Interviewer: The target is a TfoX/Sxy family protein from Actinomycetota.

Target sequence: MAYDEKLADRVREELGARKNIDEIKMFGGLCFTLNGNMACGVRKDGLLVRVAVDEFEQLLKQPGAHTMDMMAGRTPKGFIVVDGASVSTKPTLKKWVARGVAMAAAMPPKAKGKAKVKKKK

Starting nanobody, numbered sequentially along the chain: EVQLAESGGGLVEPGGSLRLSCAASGRKKKEIWVGWGRQAPGKQRELVATITLGGSINYVDSVKGRFTISRDNAKNTVYLQMNSLKPEDTAVYYCNANLLMRRLNLDFSWGQGTQVTVSS

This is the structural model for those sequences.
Amino acid sequence: MAYDEKLADRVREELGARKNIDEIKMFGGLCFTLNGNMACGVRKDGLLVRVAVDEFEQLLKQPGAHTMDMMAGRTPKGFIVVDGASVSTKPTLKKWVARGVAMAAAMPPKAKGKAKVKKKK
Amino acid sequence: EVQLAESGGGLVEPGGSLRLSCAASGRKKKEIWVGWGRQAPGKQRELVATITLGGSINYVDSVKGRFTISRDNAKNTVYLQMNSLKPEDTAVYYCNANLLMRRLNLDFSWGQGTQVTVSS
């Protein structure tokens, strides 16, 4: 997997025992969803965070924040990448993770598909 | 808004083949990519194969050369041809759409899943 596993462990700590958190392995990263909505993700280069579109430009001014690269030249304004160095302390990581969680929590829940079809027969 | 319906799962012997289908409906928004994920018992869900609107394809290394993703835009259907199946491929397979919402906001939509069991 091409993502920072130590950062992923730190994100798991910040998420704690919250219910309805799921992890999805993706190409180039690990995605954390709340109620089926992406809250944040861990890449090799840092932390991907869901943000409010109207805060996008303001948040890009934060240390280590930059746009998410996208195929076909599109830049989603609902997401920001923060370099690993800029979330190296617990308070800075906590702040960014909480922002993504708050965004996901405010969204309508999504059907995640049946990950467990009565997994115990 | 997007509804995804998977079909084509089942029980198959090692070395066998299955073809999964994913029909999409209710879709009026742009897509970035469509694909398949899977979740084995006790494991994280993982993306397996994706195809973008522009036709770029990615596979996880464990299925390269065995699985082929394709799309029929006229039918709004995405297929996963699975050949040379192994017990390790046993999982619930989910169709996935990554929708580009208004203001370039990404989101994920998953179907209900279809069980694939490869029994030795």

Designer: All structures here, and all verdicts on whether a mutation helps, hurts or leaves binding alone, are computed rather than measured.

Interviewer: Round one makes N105D, L106M and F108M in the nanobody's CDR3. What happens?

Designer: Together they are predicted to weaken binding. In the starting design, N105 and the backbone of L106 hydrogen-bond to target R50. L106 also lies against target M68 and F79, and F108 against M26 and C31. The variant has no reliable modelled placement, so its new contacts are unknown and no single mutation can be blamed.

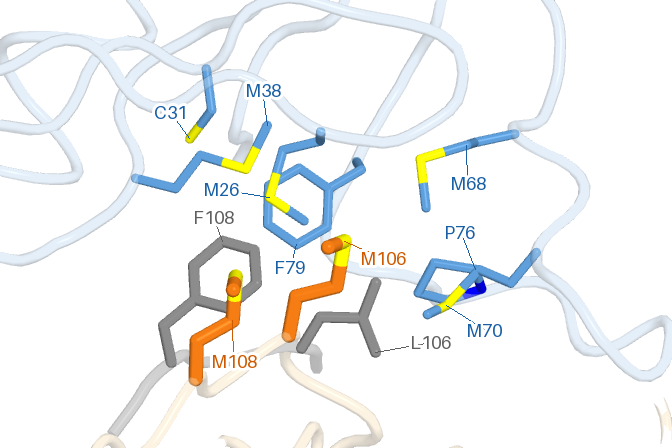
L106M and F108M near target M26, C31, M68 and F79, with old side chains gray, new ones orange and target residues blue. The close-ups each come from a single predicted structure, whose polar contacts are dashed; the text counts only contacts that most of the models share.

Interviewer: Back on the starting design, what about K30V, S56M and D107E?

Designer: Computed binding goes down. K30 in CDR1 and S56 in CDR2 have no lasting contacts to lose, while D107 forms a salt bridge with target R50 and rests against K110. Glutamate keeps the charge but reaches farther. With the variant's position uncertain, I can't tell whether that matters.

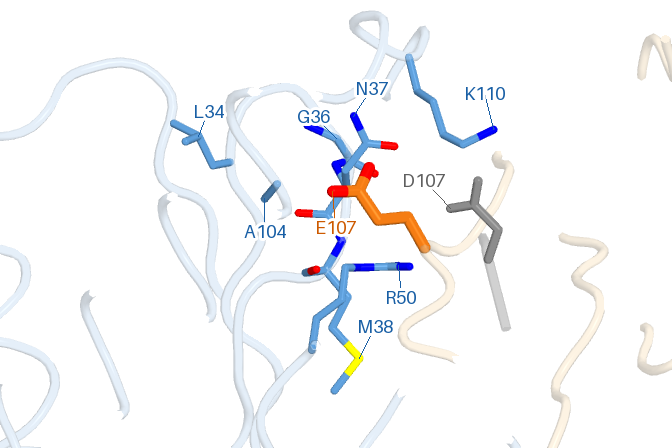
D107E, overlaid on the earlier pose, near target R50 and K110.

Interviewer: And K30R with D107N?

Designer: The pair is predicted to be deleterious. Arginine keeps the positive charge at 30, whereas asparagine resembles aspartate in shape but cannot form a salt bridge with target R50. Lost charge is a plausible cause, though the complex is too uncertain to confirm it.

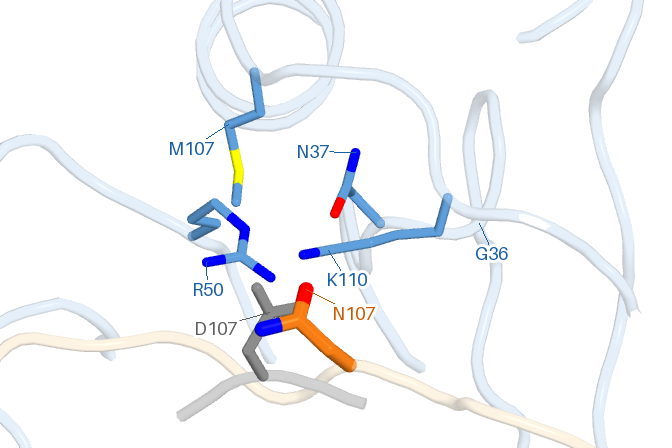
D107N near target N37, R50 and K110.

Interviewer: Round four tries L104I and S109R, both in CDR3.

Designer: They are predicted to impair binding. L104 sits against P76 in a target loop, and S109 only grazes target K110. Arginine might bring like charges together there, while isoleucine moves a branch closer to the backbone. No dependable pose emerges to test either idea.

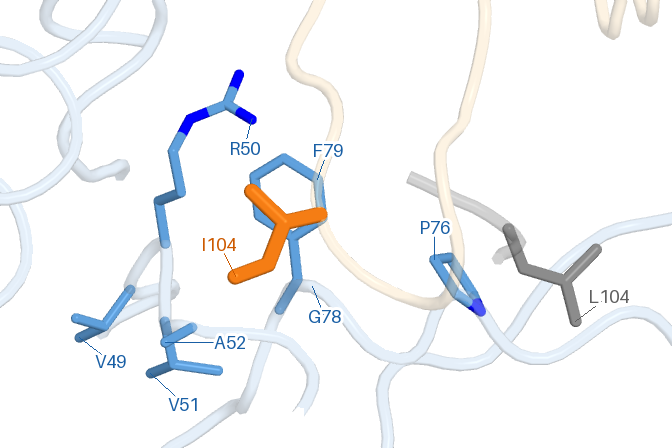
L104I, overlaid on the earlier pose, near target P76, G78 and F79.

Interviewer: How do T50V and L106V fare?

Designer: Computed binding falls. The nanobody's T50, in CDR2, touches target F27, and valine replaces its hydroxyl with a methyl. At 106, valine is shorter than leucine and may not span target M68 and F79. That is an inference from the old contacts, since the new ones are unresolved.

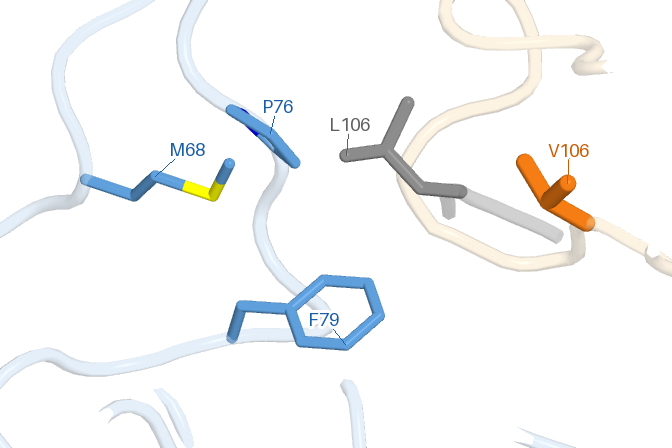
L106V, overlaid on the earlier pose, near target M68, P76 and F79.

Interviewer: Next comes L100Y with F108M.

Designer: This combination is predicted to weaken binding. L100 in CDR3 leans on target R74, and F108 covers M26 and C31. One position gains a rigid ring while the other gives one up. The variant isn't placed with confidence, and the two effects can't be separated.

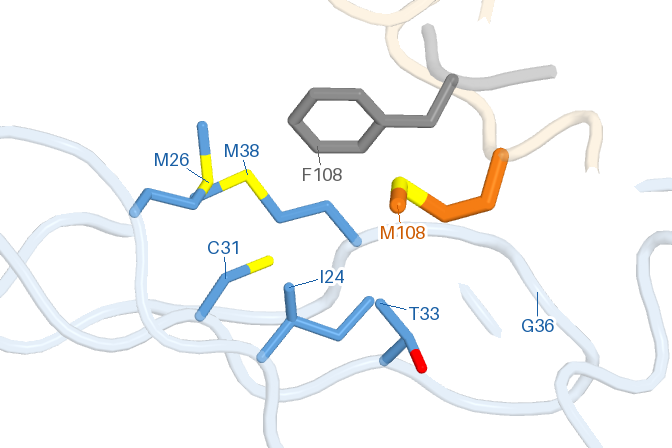
F108M near target M26, C31 and M38.

Interviewer: What does D107Y do alone?

Designer: It is predicted to be deleterious, and here the mutation is isolated. Tyrosine is bulky and uncharged, so it cannot reproduce aspartate's salt bridge with target R50. No trustworthy pose results, but I infer that an acid is more at home between target R50 and K110.

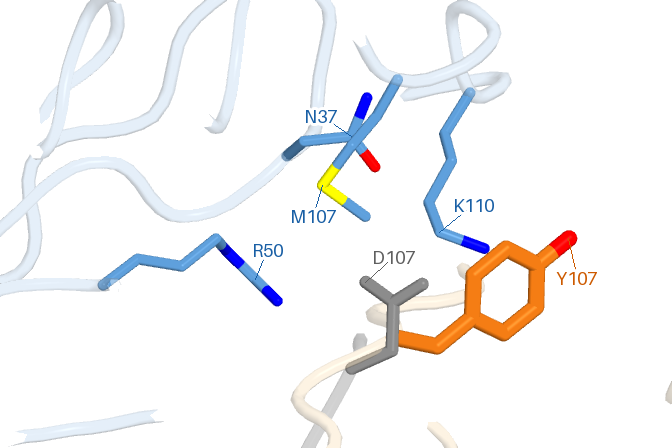
D107Y, overlaid on the earlier pose, near target R50 and K110.

Interviewer: And R103W, also alone?

Designer: Computed binding drops. R103 in CDR3 lies against V53 on a target helix. Tryptophan might seem a good partner for valine, but it replaces a flexible, charged chain with a broad, stiff ring system. With the new arrangement uncertain, either shape or charge could be responsible.

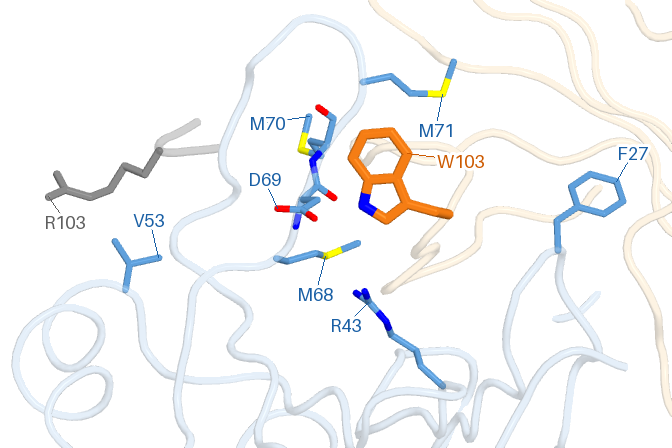
R103W, overlaid on the earlier pose, with target V53, M68 and M70.

Interviewer: Round nine combines L106F and D107W.

Designer: These are predicted to impair binding. Adjacent aromatic rings replace the leucine against target M68 and F79 and the aspartate paired with R50. Crowding and lost charge are both possible explanations, although the model settles on no clear complex.

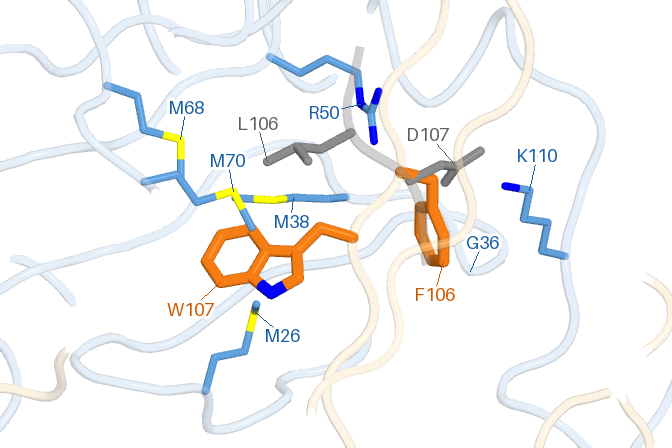
L106F and D107W near target R50, M68 and K110.

Interviewer: What about Y59D, L104R and F108S?

Designer: The trio is predicted to be deleterious. Y59 in CDR2 only brushes target F27, L104 meets P76, and F108 meets M26 and C31. Serine removes most of the nonpolar surface at 108, and arginine adds positive charge near a target loop containing R74 and K77. Either could hurt, but the variant's contacts can't be established.

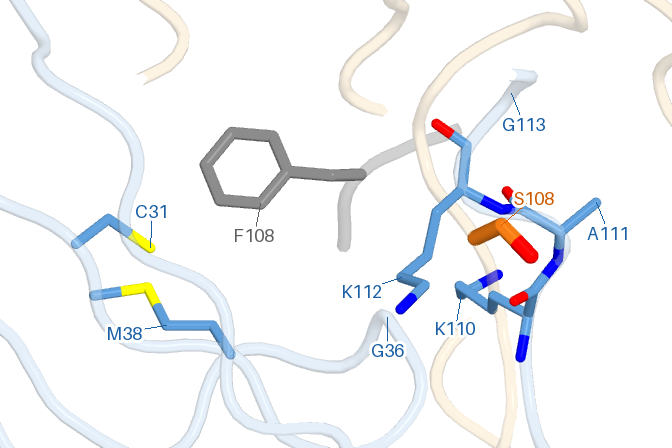
F108S, overlaid on the earlier pose, near target C31, M38 and K110.

Interviewer: Then K30Y by itself?

Designer: It is predicted to weaken binding. The CDR1 lysine has no persistent contact with the target, yet with tyrosine there the nanobody has no convincing placement. The contacts don't explain this result.

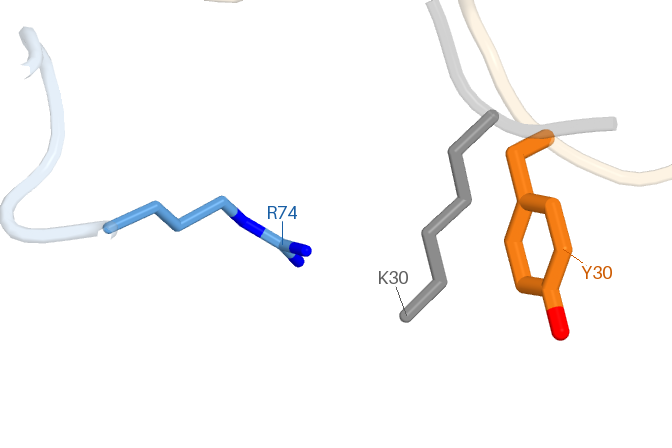
K30Y, overlaid on the earlier pose, with target R74.

Interviewer: Round twelve brings T52V, L104Y and D107E.

Designer: Computed binding goes down. T52 in CDR2 makes no regular contact. Tyrosine replaces the leucine on target P76, and glutamate lengthens the acid that pairs with R50. Aromatic rings often stack well on proline, but there is no reliable pose to show that here.

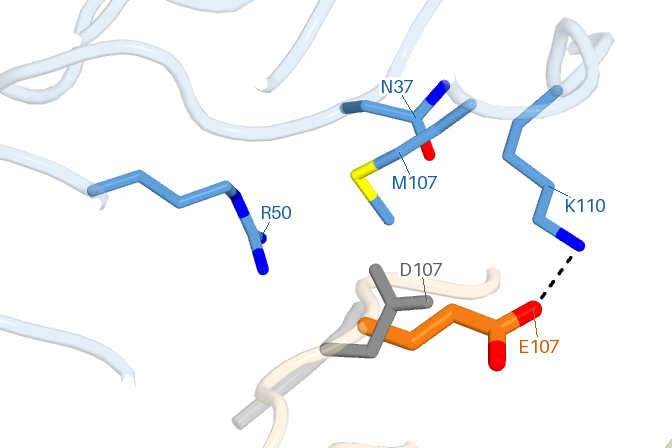
D107E near target N37, R50 and K110.

Interviewer: What follows from T50L, L106F and F108K?

Designer: The set is predicted to impair binding. It enlarges the side chains facing target F27 and the M68 and F79 pair, and puts a charge where phenylalanine met M26 and C31. Burying lysine on a nonpolar patch is usually costly, though the unresolved complex leaves that as conjecture.

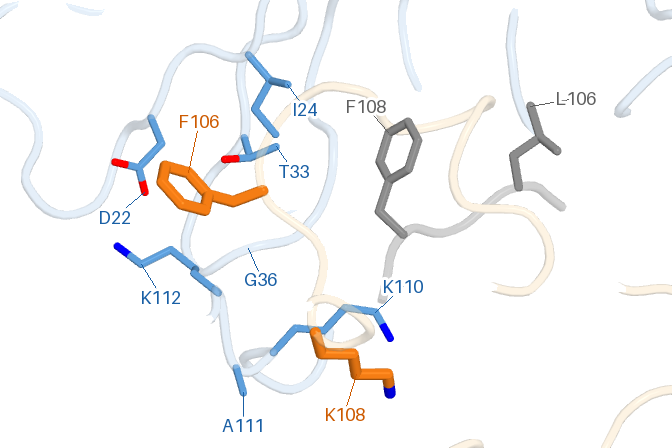
L106F and F108K, overlaid on the earlier pose, with target I24, T33 and K110.

Interviewer: And N58F with D107I?

Designer: They are predicted to be deleterious, so the starting nanobody is still the best design so far. N58 in CDR2 touches target F27, where a second ring could in principle stack, while isoleucine at 107 rules out the salt bridge with R50. The new contacts are undetermined, so phenylalanine can't be judged separately.

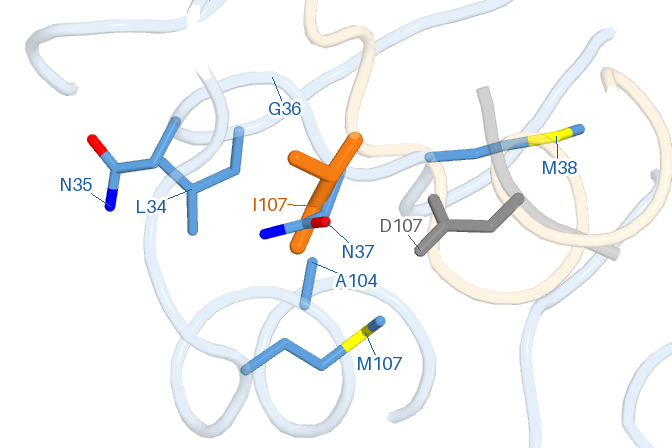
D107I, overlaid on the earlier pose, near target N37, M38 and M107.

Interviewer: Round fifteen makes L100M, M101D and L104D in CDR3.

Designer: These are predicted to strengthen binding, and all three carry forward. L100 lay against target R74, whereas M100 lies against P76, formerly the partner of L104. D104 now rests on target K77, and their backbones hydrogen-bond. Position 101 has no stable contact before or after. Two added acids plausibly suit this positively charged loop, though the credit belongs to the group.

Interviewer: Does anything shift elsewhere?

Designer: The nanobody's R45 gains contact with target I24, and the backbone of F108 hydrogen-bonds to K110. Y94 loses touch with target K114. Both the N105 hydrogen bond and the D107 salt bridge to target R50 disappear, so neither seems indispensable.

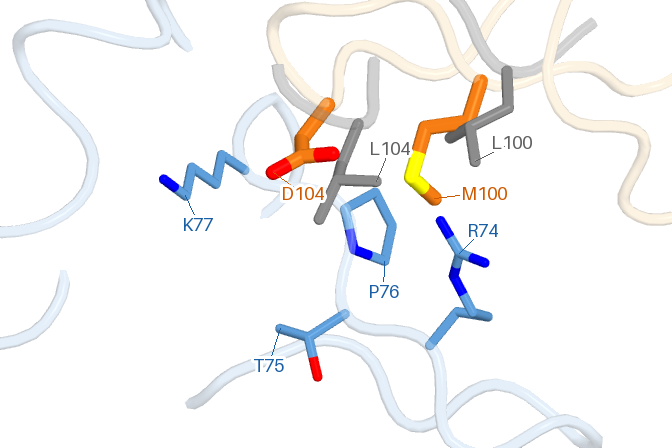
L100M and L104D beside target R74, T75, P76 and K77.

Interviewer: On that design, what does F108M do?

Designer: It is predicted to be beneficial and joins the best design so far. F108 touched target M26 and M38 and had the backbone bond to K110. M108 keeps only the M38 contact, and L106 loses contact with target M68, so the contacts don't account for the gain. This mutation was also in rounds one and six, which suggests that its companions or the surrounding loop matter.

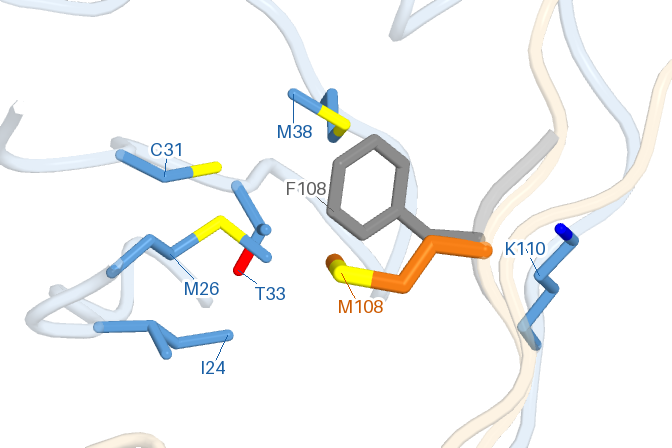
F108M near target M26, M38 and K110.

Interviewer: Next are R103K and D107E.

Designer: The pair is predicted to be neutral and isn't kept. Arginine and lysine at 103 both just skim target V53. D107 now forms its salt bridge with target K110, and glutamate preserves it while also lying against that lysine. Both charges survive, which may be why so little changes.

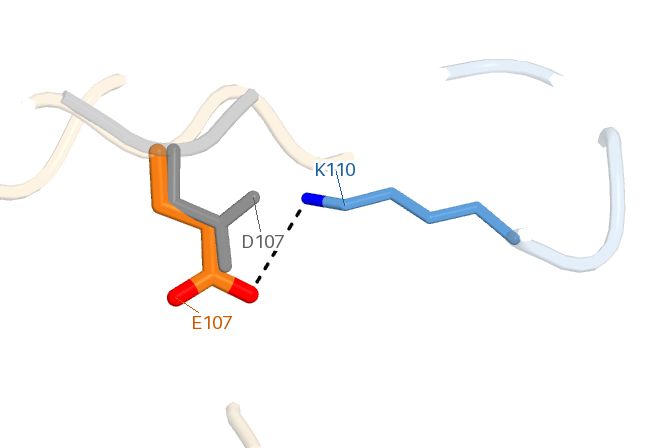
D107E beside target K110.

Interviewer: And N58K with N98M?

Designer: Computed binding goes up by a large margin, and both are kept. K58 touches target F27, as asparagine did. N98 in CDR3 had no consistent contact, whereas M98 reaches target M38, joining M108 there. Elsewhere, the nanobody's I32 gains contact with target M71, R103 settles against V53, and D104 forms a salt bridge with R74. Fuller nonpolar packing around M38 is an attractive explanation, but neither mutation is tested alone.

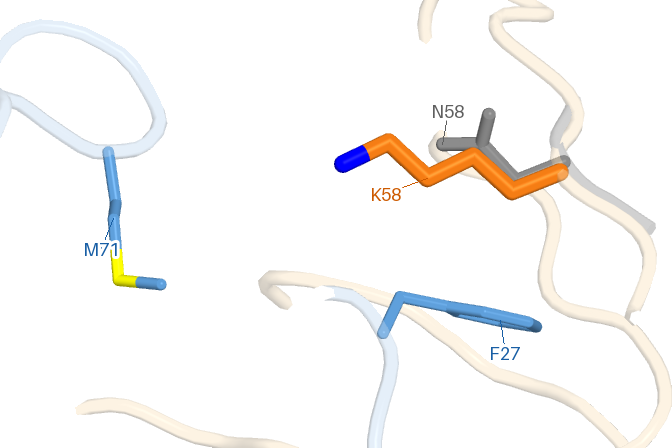
N58K with target F27 and M71.

Interviewer: Which design comes out best overall?

Designer: The one carrying N58K, N98M, L100M, M101D, L104D and F108M. It is predicted to bind far better than the starting nanobody, and its interface is modelled with confidence.

Its sequence: EVQLAESGGGLVEPGGSLRLSCAASGRKKKEIWVGWGRQAPGKQRELVATITLGGSIKYVDSVKGRFTISRDNAKNTVYLQMNSLKPEDTAVYYCNAMLMDRRDNLDMSWGQGTQVTVSS

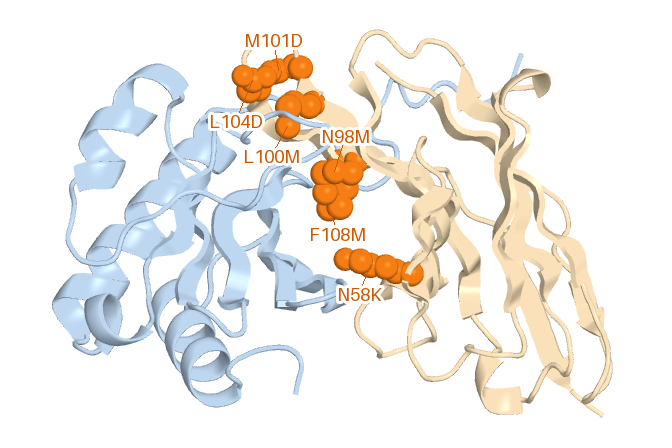
The whole final complex, with the target pale blue, the nanobody pale orange and side chains that differ from the start as orange spheres.

Interviewer: So what does this target want from a binder?

Designer: The predictions favor backbone pairing with a target strand, supported by nonpolar packing. Framework residues R45 and L47 make backbone hydrogen bonds with target K25, Q44 hydrogen-bonds to E23, and W110 covers I24. Target F27 is met by L47, T50 and K58. Flexible, nonpolar methionines at 98 and 108 suit target M38, and in this design M108 also reaches M26 and makes the backbone bond to K110. Leucine at 106 lies against target M68, M71, P76 and F79, with its backbone bonded to R50.

They also favor matching charges around that packing. D104 forms salt bridges with target R74 and K77, aided by M100 against R74 and P76 and a backbone bond from D101 to R74. Position 107 suits an acid for target K110, and 103 a long basic side chain, with R103 touching V53 and pairing with D54.

The predictions argue against tryptophan at 103 and tyrosine at 30 or 107, each deleterious alone in the starting design. Replacing L106, removing the acid at 107 or putting serine or lysine at 108 also looks unfavorable, though that evidence comes mostly from combined mutations with uncertain poses.